Client: My antibody Fv covers a largely helical surface on a DUF1330 domain-containing protein from Reichenbachiella sp., where hydrophobic side chains lie among glutamates and glutamines.

The target is: MEKVILVVLATINPLEKEAANHYMTQANEMFKSVGAKPLYKYPLEKQFIGKLNIQMTAAIEFPNQKSFDAVFESEAYQQLIPDREKGFSFLNAYISKPAAK

The starting design is: VH: DVQLQESGPSLVKPSQTLSLTCSVTGDSVTRGAWSWIRKFPGNRLEYMGYVSSSGRTNYNPSLKSRISITRDTSKNQYYLDLNSVTTEDTATYYCANRGGGYWGQGTLVTVSA VL: DIVLTQSPATLSVTPGNSVSLSCRASQSVYSFLHWYQQKSHESPRLLIKFASTLESGIPSRFSGSGSGTDFTLSINSVETEDFGMYFCQQLTPLSVTFGGGTKLEIK

A model of the two together, with the target as the first chain:
Amino acid sequence: MEKVILVVLATINPLEKEAANHYMTQANEMFKSVGAKPLYKYPLEKQFIGKLNIQMTAAIEFPNQKSFDAVFESEAYQQLIPDREKGFSFLNAYISKPAAK
Amino acid sequence: DVQLQESGPSLVKPSQTLSLTCSVTGDSVTRGAWSWIRKFPGNRLEYMGYVSSSGRTNYNPSLKSRISITRDTSKNQYYLDLNSVTTEDTATYYCANRGGGYWGQGTLVTVSA
Amino acid sequence: DIVLTQSPATLSVTPGNSVSLSCRASQSVYSFLHWYQQKSHESPRLLIKFASTLESGIPSRFSGSGSGTDFTLSINSVETEDFGMYFCQQLTPLSVTFGGGTKLEIK
């Protein structure tokens, strides 16, 4: 089964840190529950090139498409969306695949 | 607000297919996920499965060979079909959103010869 | 395959007293546990989401706690309207199961 990579670029809304923390904590538990694992997570200290104000980037590897869909279609995840929208002034997430070797 | 209502037969013979309809008002069956749950005599609840906003289904493995959950977005309804029923399928059947905040009133289905 | 064991099976209480109901999972469900009330001839009513979040419209005398495998529903100063069945439900992304229930009845 082909693995699925989720790549996230985000900036926390400083007025809503509790919502952001709740979202990140609960989402991480959901990822763990399906065997997903972090590939990287970095704070971004300075913008070198470009105009987007991004504070962090992360990638999460899911075992397969079924496990990815199980998380993001779950009621547990759906009930976190308000915290995601409130807690982040910017959040983009991208679906990718493992790099070719 | 959001309301769910089950409809269908109250009596089904063994080996037949049990077919139920859930009518949803106040929300769209294309938003969120919609589930079927049943309660057996003796107060045991069993989650049967759901249909997601994308139309994908997820079924309780114990029922996977017999269960089908579908929807009709033009009627704002979703359906349960349970094949090859036995008397052990006698239960009160509920439709509910998957988050569990909205439930139908339940409909008792008796499987009897 | 996650089994939820609720205890006690029946709990008799005098209105005004406080009670705690237990739900134990056979393996970690993290915080993905809901509590429901079901009175006679009624549909289940969601009380607590995600172990500890009170559902809108539910009285504050209800509260939930726990994580992992051990969870508790507490009712401070039980009222006559609180008698009935209580169910826990786990909803990890890969499965959904219910506990066997606790009957709360008048002493």

Consultant: Every structure and outcome here is a computed estimate that only experiments could confirm. Numbering runs sequentially along each chain, and binder residues are marked VH or VL. Each variant is built on the best design so far, the reference, and compared with it.

Client: What does the framework swap VL K49N do?

Consultant: It ranks worse, so the start remains the reference. The lysine only grazes target Gln79. The variant cannot be placed reliably on the target, which leaves the drop unexplained.

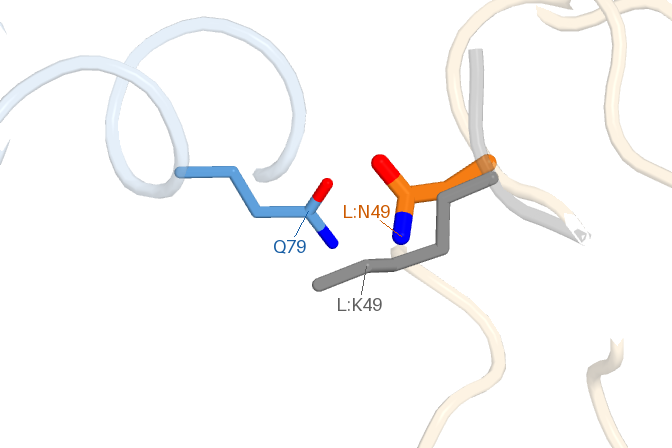
VL K49N near target Gln79, with the old side chain gray, the new one orange and target residues blue. In every panel, a dashed line is a polar contact in that particular model; a bond that most other predictions lack is treated as absent in the text.

Client: And VH G99Q, in CDR-H3?

Consultant: That scores below the reference. The glycine lightly touches target Glu75 and Gln79. A full side chain may be hard to fit there, but the variant has no dependable binding geometry to check.

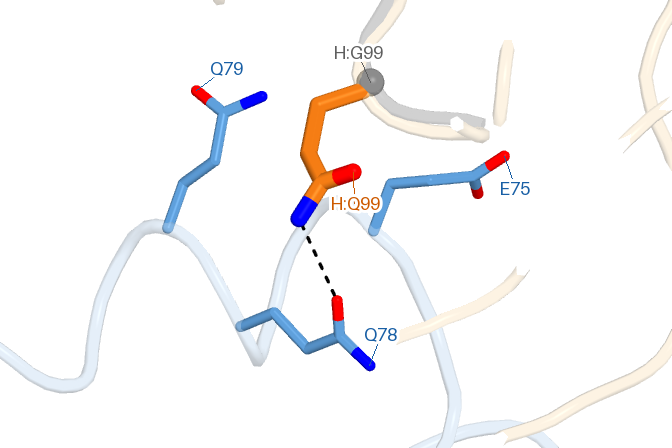
VH G99Q with target Glu75, Gln78 and Gln79.

Client: How does VL P93I fare in CDR-L3?

Consultant: It is computed to be unfavorable. The proline rests on a hydrophobic patch of target Met30, Val34, Ala70 and Val71. Isoleucine is also hydrophobic, so the ring's shape or its restraint on the backbone may matter. Where isoleucine would sit is uncertain.

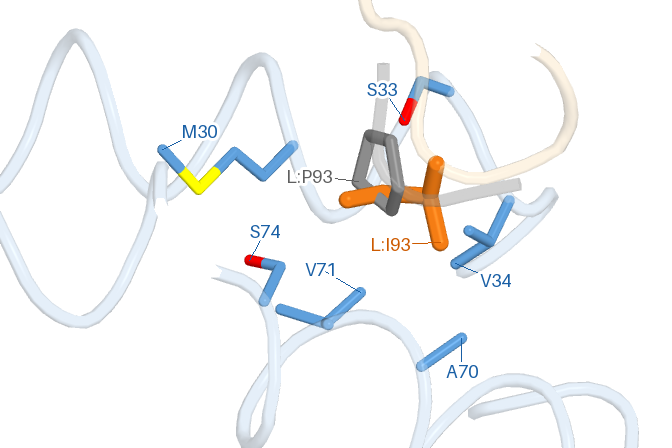
VL P93I with target Met30, Ser33, Val34, Ala70, Val71 and Ser74.

Client: What about VL L91G and VL L94R together, in that same loop?

Consultant: The pair ranks worse. VL Leu91 brushes target Glu75 and Ala76, while VL Leu94 lies against target Val34. Removing one leucine and putting a charge in place of the other could cost hydrophobic contact, but the new arrangement is unclear and neither swap can be blamed alone.

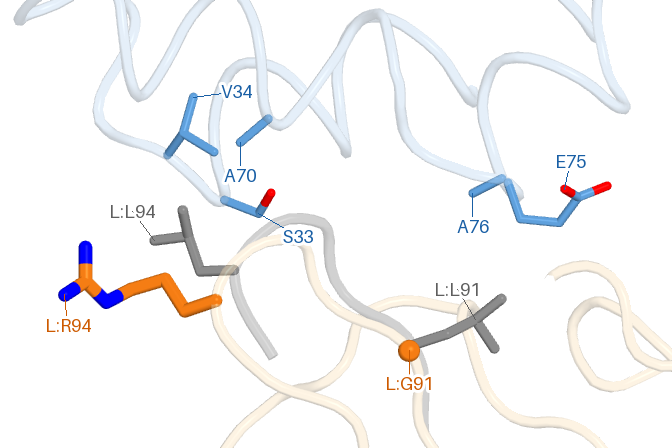
VL L91G and L94R laid onto the reference's pose, with target Ser33, Val34, Ala70, Glu75 and Ala76.

Client: What happens with VH S54D, in CDR-H2?

Consultant: It scores below the reference. The serine hydrogen-bonds to target Glu73, and aspartate would bring a negative charge toward that acid. Repulsion is plausible, though no trustworthy model of the variant shows it.

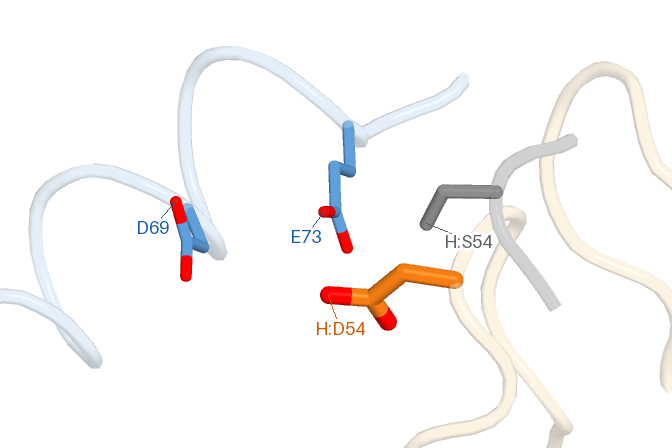
VH S54D with target Asp69 and Glu73.

Client: And VL P93L?

Consultant: This ranks worse, and the start is still the reference. Proline's seat on the hydrophobic patch gives way to an uncertain placement, as with isoleucine. Hydrophobic bulk seems a poor substitute for the compact ring.

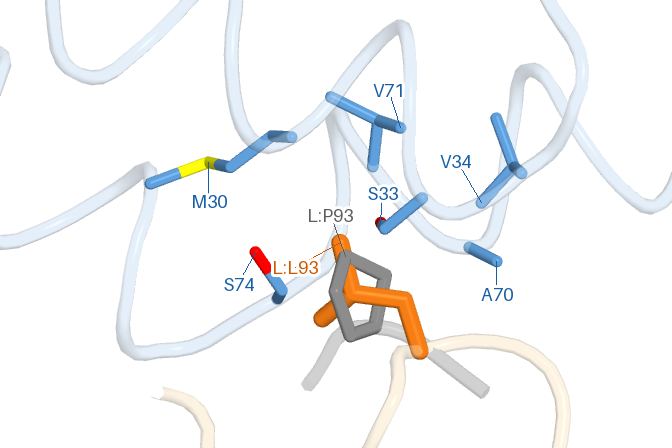
VL P93L with target Met30, Ser33, Val34, Ala70, Val71 and Ser74.

Client: How about VL F32M, in CDR-L1?

Consultant: It ranks better and becomes the reference. Phenylalanine contacts target Glu29, Met30 and Ala76; methionine keeps only Met30. However, VL Phe50 now reaches target Gln26 and Met30, and VL Ser31 gains a backbone hydrogen bond to target Glu29. The slimmer, flexible side chain may let its neighbors settle closer.

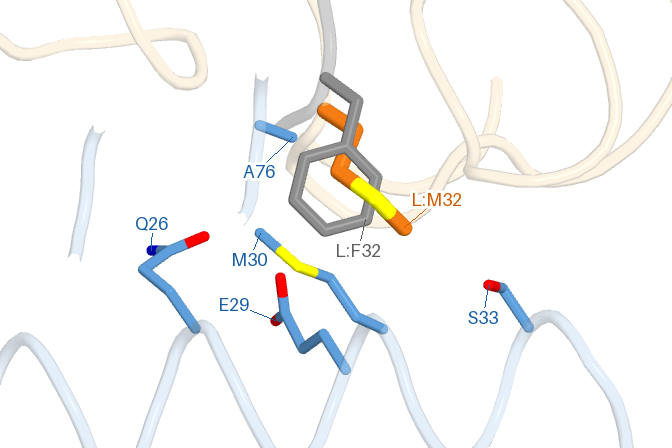
VL F32M with target Gln26, Glu29, Met30, Ser33 and Ala76.

Client: What does VL K49N do on this background?

Consultant: It scores far above the reference and is carried forward. Where lysine skims target Gln79, asparagine hydrogen-bonds to target His22. VL Thr53 also touches and hydrogen-bonds to that histidine, and VL Ser31 bonds to target Gln26 while losing its backbone bond to target Glu29. VH Arg98 comes off target Ser74 and Glu75.

A short, neutral amide probably suits the histidine better than a long cation. Since this swap ranks worse on the starting design, its value appears to depend on VL Met32.

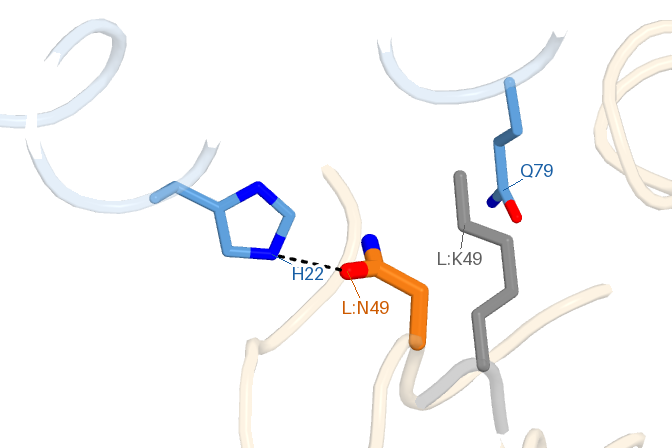
VL K49N with target His22 and Gln79.

Client: And VL M32I?

Consultant: It is computed to be unfavorable, so methionine stays. Both residues contact target Met30. VL Ser31 regains its backbone bond to target Glu29, but VL Leu91 loses its packing against target Ala76. Isoleucine's branching may disturb the neighboring loop.

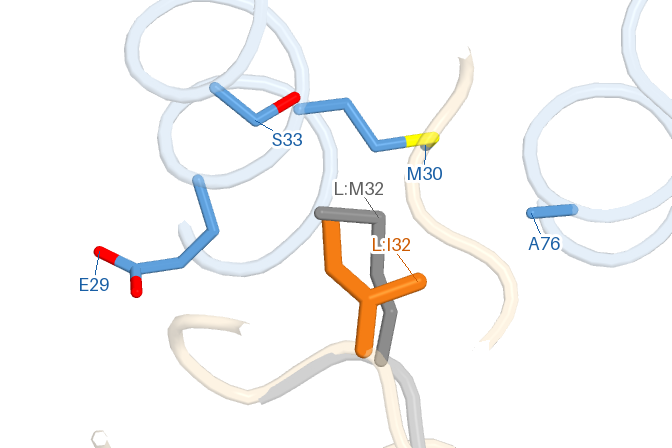
VL M32I with target Glu29, Met30, Ser33 and Ala76.

Client: Where does VL P93G land?

Consultant: It scores far below the reference. Proline sits against target Val34, Ala70 and Val71, whereas glycine makes only glancing contact with target Ala70, Ser74 and Glu75. VL Leu91 picks up target Glu75, but glycine gives up the hydrophobic packing and probably loosens the loop.

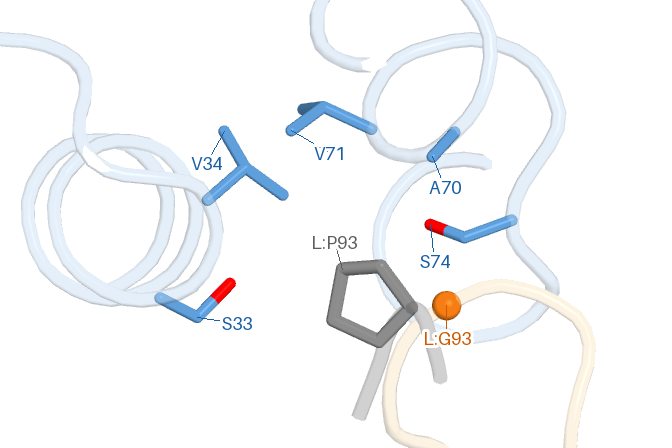
VL P93G with target Ser33, Val34, Ala70, Val71 and Ser74.

Client: What about VH N97H, in CDR-H3?

Consultant: It ranks better, giving a new reference. Neither residue keeps a consistent contact with the target, although VL Met32 gains target Ala76. The effect may be indirect, through loop shape; the contacts do not settle it.

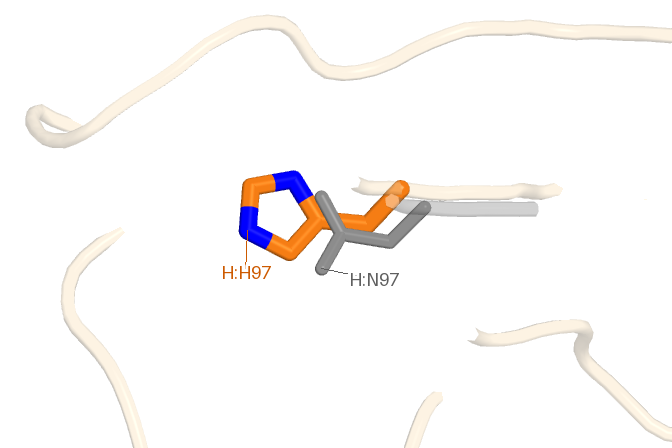
VH N97H, with no target residue close enough to draw.

Client: With that histidine present, how does VL M32I fare?

Consultant: It comes out about level, and the reference keeps methionine. Isoleucine holds target Met30 but not Ala76. VL Phe50 loses target Met30, and VL Leu91 loses target Ala76. In exchange, VH Ala33 meets target Glu75, VH Ser35 hydrogen-bonds to it, and VL Ser31 makes its backbone bond to target Glu29. On this background the gains may offset the losses.

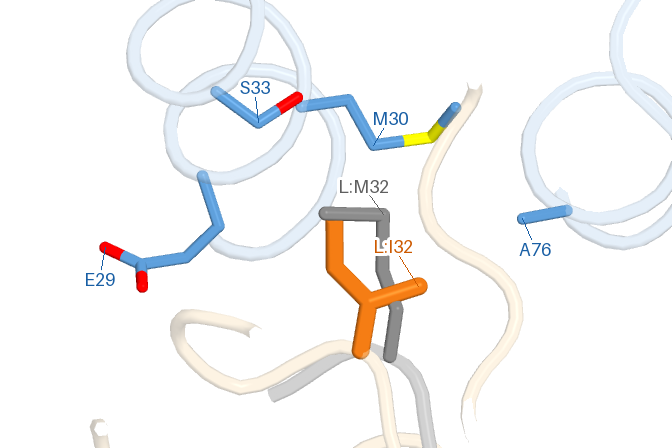
VL M32I with target Glu29, Met30, Ser33 and Ala76.

Client: And VL L91G by itself?

Consultant: That ranks worse, so leucine stays. It now lies against target Glu75 and Ala76, while glycine scarcely reaches the alanine. VL Met32 and VL Phe50 also lose that alanine, and VL Ser31 loses its bond to target Gln26. VH Ser35 gains a bond to target Glu75 and VL Pro93 gains target Met30, apparently too little to compensate. The leucine seems to support the packing around it.

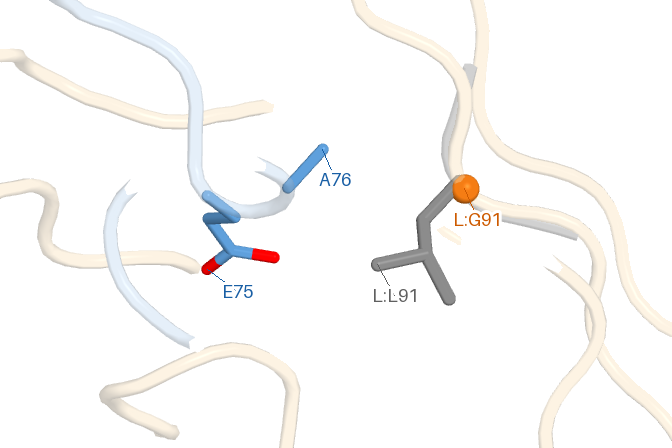
VL L91G with target Glu75 and Ala76.

Client: What of VH S52N in CDR-H2, combined with VL S31N in CDR-L1?

Consultant: The pair is computed to be favorable, and both join the reference. At VH 52, packing against target Glu73 becomes a faint touch on target Gln78. At VL 31, a hydrogen bond to target Gln26 becomes packing against target Glu29.

Meanwhile VH Tyr50 gains target Gln78, and VH Asn58 bonds to the backbone of target Glu73. VH Arg56 loses its salt bridge to target Asp69, and VL Met32 loses target Ala76. CDR-H2 may sit better overall, but neither swap can take the credit alone.

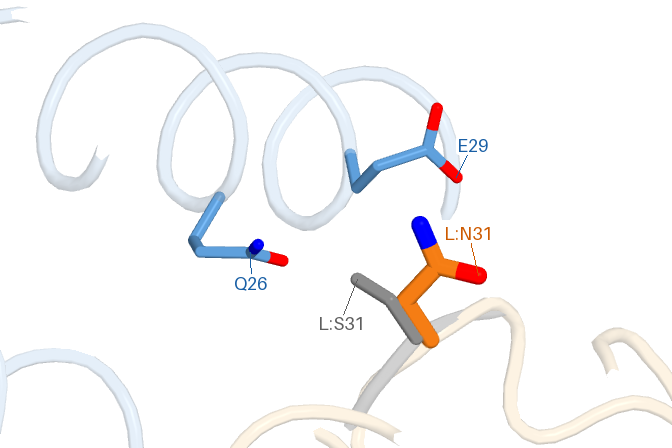
VL S31N with target Gln26 and Glu29.

Client: How does VH G99H do?

Consultant: It scores below the reference and is not kept. Glycine hardly meets target Glu75 and Gln79. Histidine bonds to the backbone of target Gln79 and presses against that residue and target Pro82, while VH Arg98 loses its contact with that proline. The added contacts do not explain the drop. With glutamine also ranking worse, the loop may need glycine's small size or backbone freedom.

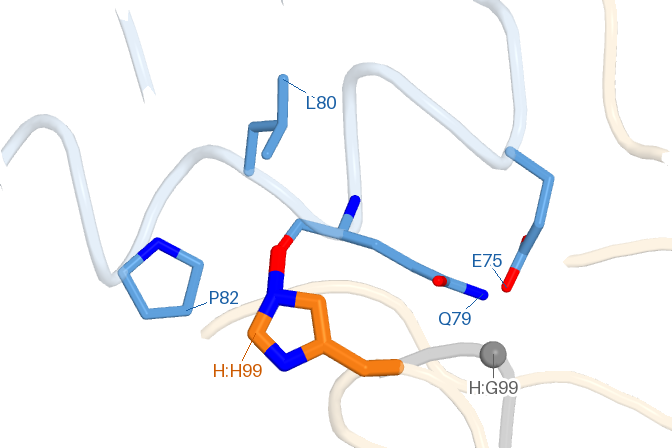
VH G99H with target Glu75, Gln79, Leu80 and Pro82.

Client: Which design ranks best overall?

Consultant: The one carrying VH S52N and N97H with VL S31N, F32M and K49N. It ranks far better than the start, and its interface is predicted with confidence.

Its sequence is: VH: DVQLQESGPSLVKPSQTLSLTCSVTGDSVTRGAWSWIRKFPGNRLEYMGYVNSSGRTNYNPSLKSRISITRDTSKNQYYLDLNSVTTEDTATYYCAHRGGGYWGQGTLVTVSA VL: DIVLTQSPATLSVTPGNSVSLSCRASQSVYNMLHWYQQKSHESPRLLINFASTLESGIPSRFSGSGSGTDFTLSINSVETEDFGMYFCQQLTPLSVTFGGGTKLEIK

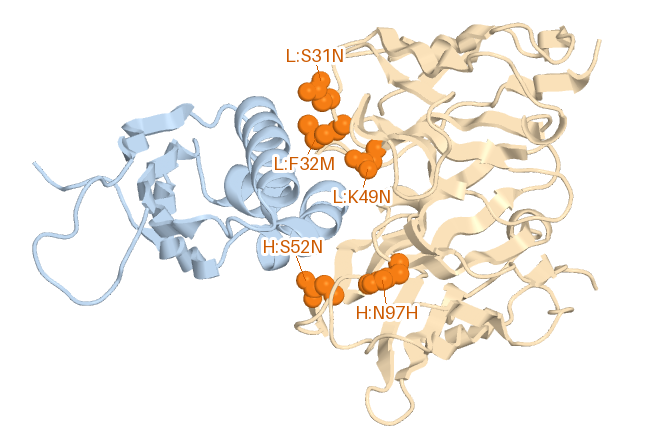
The whole final complex, target pale blue and binder pale orange, with side chains that differ from the start as orange spheres.

Client: So what does this target want from a binder?

Consultant: The predictions favor closely fitted hydrophobic side chains: VL Pro93 on target Val34, Ala70 and Val71, VL Leu91 on target Glu75 and Ala76, and flexible VL Met32 on target Met30. Beside them, aromatic VL Phe50 spans target His22, Gln26, Met30, Ala76 and Leu80.

They also favor polar partners nearby. With VL Met32 present, VL Asn49 bonds to target His22. In the final model, VL His34 bonds to target Gln79 and VH Tyr47 to target Glu75, while target Glu73 takes a salt bridge from VH Arg56 and backbone hydrogen bonds from VH Tyr50 and VH Asn58, though no swap tests those binder positions.

The predictions argue against replacing VL Pro93, trimming VL Leu91 to glycine, enlarging VH Gly99 or placing an acid at VH 54. They also suggest revisiting a rejected swap once its neighbors change.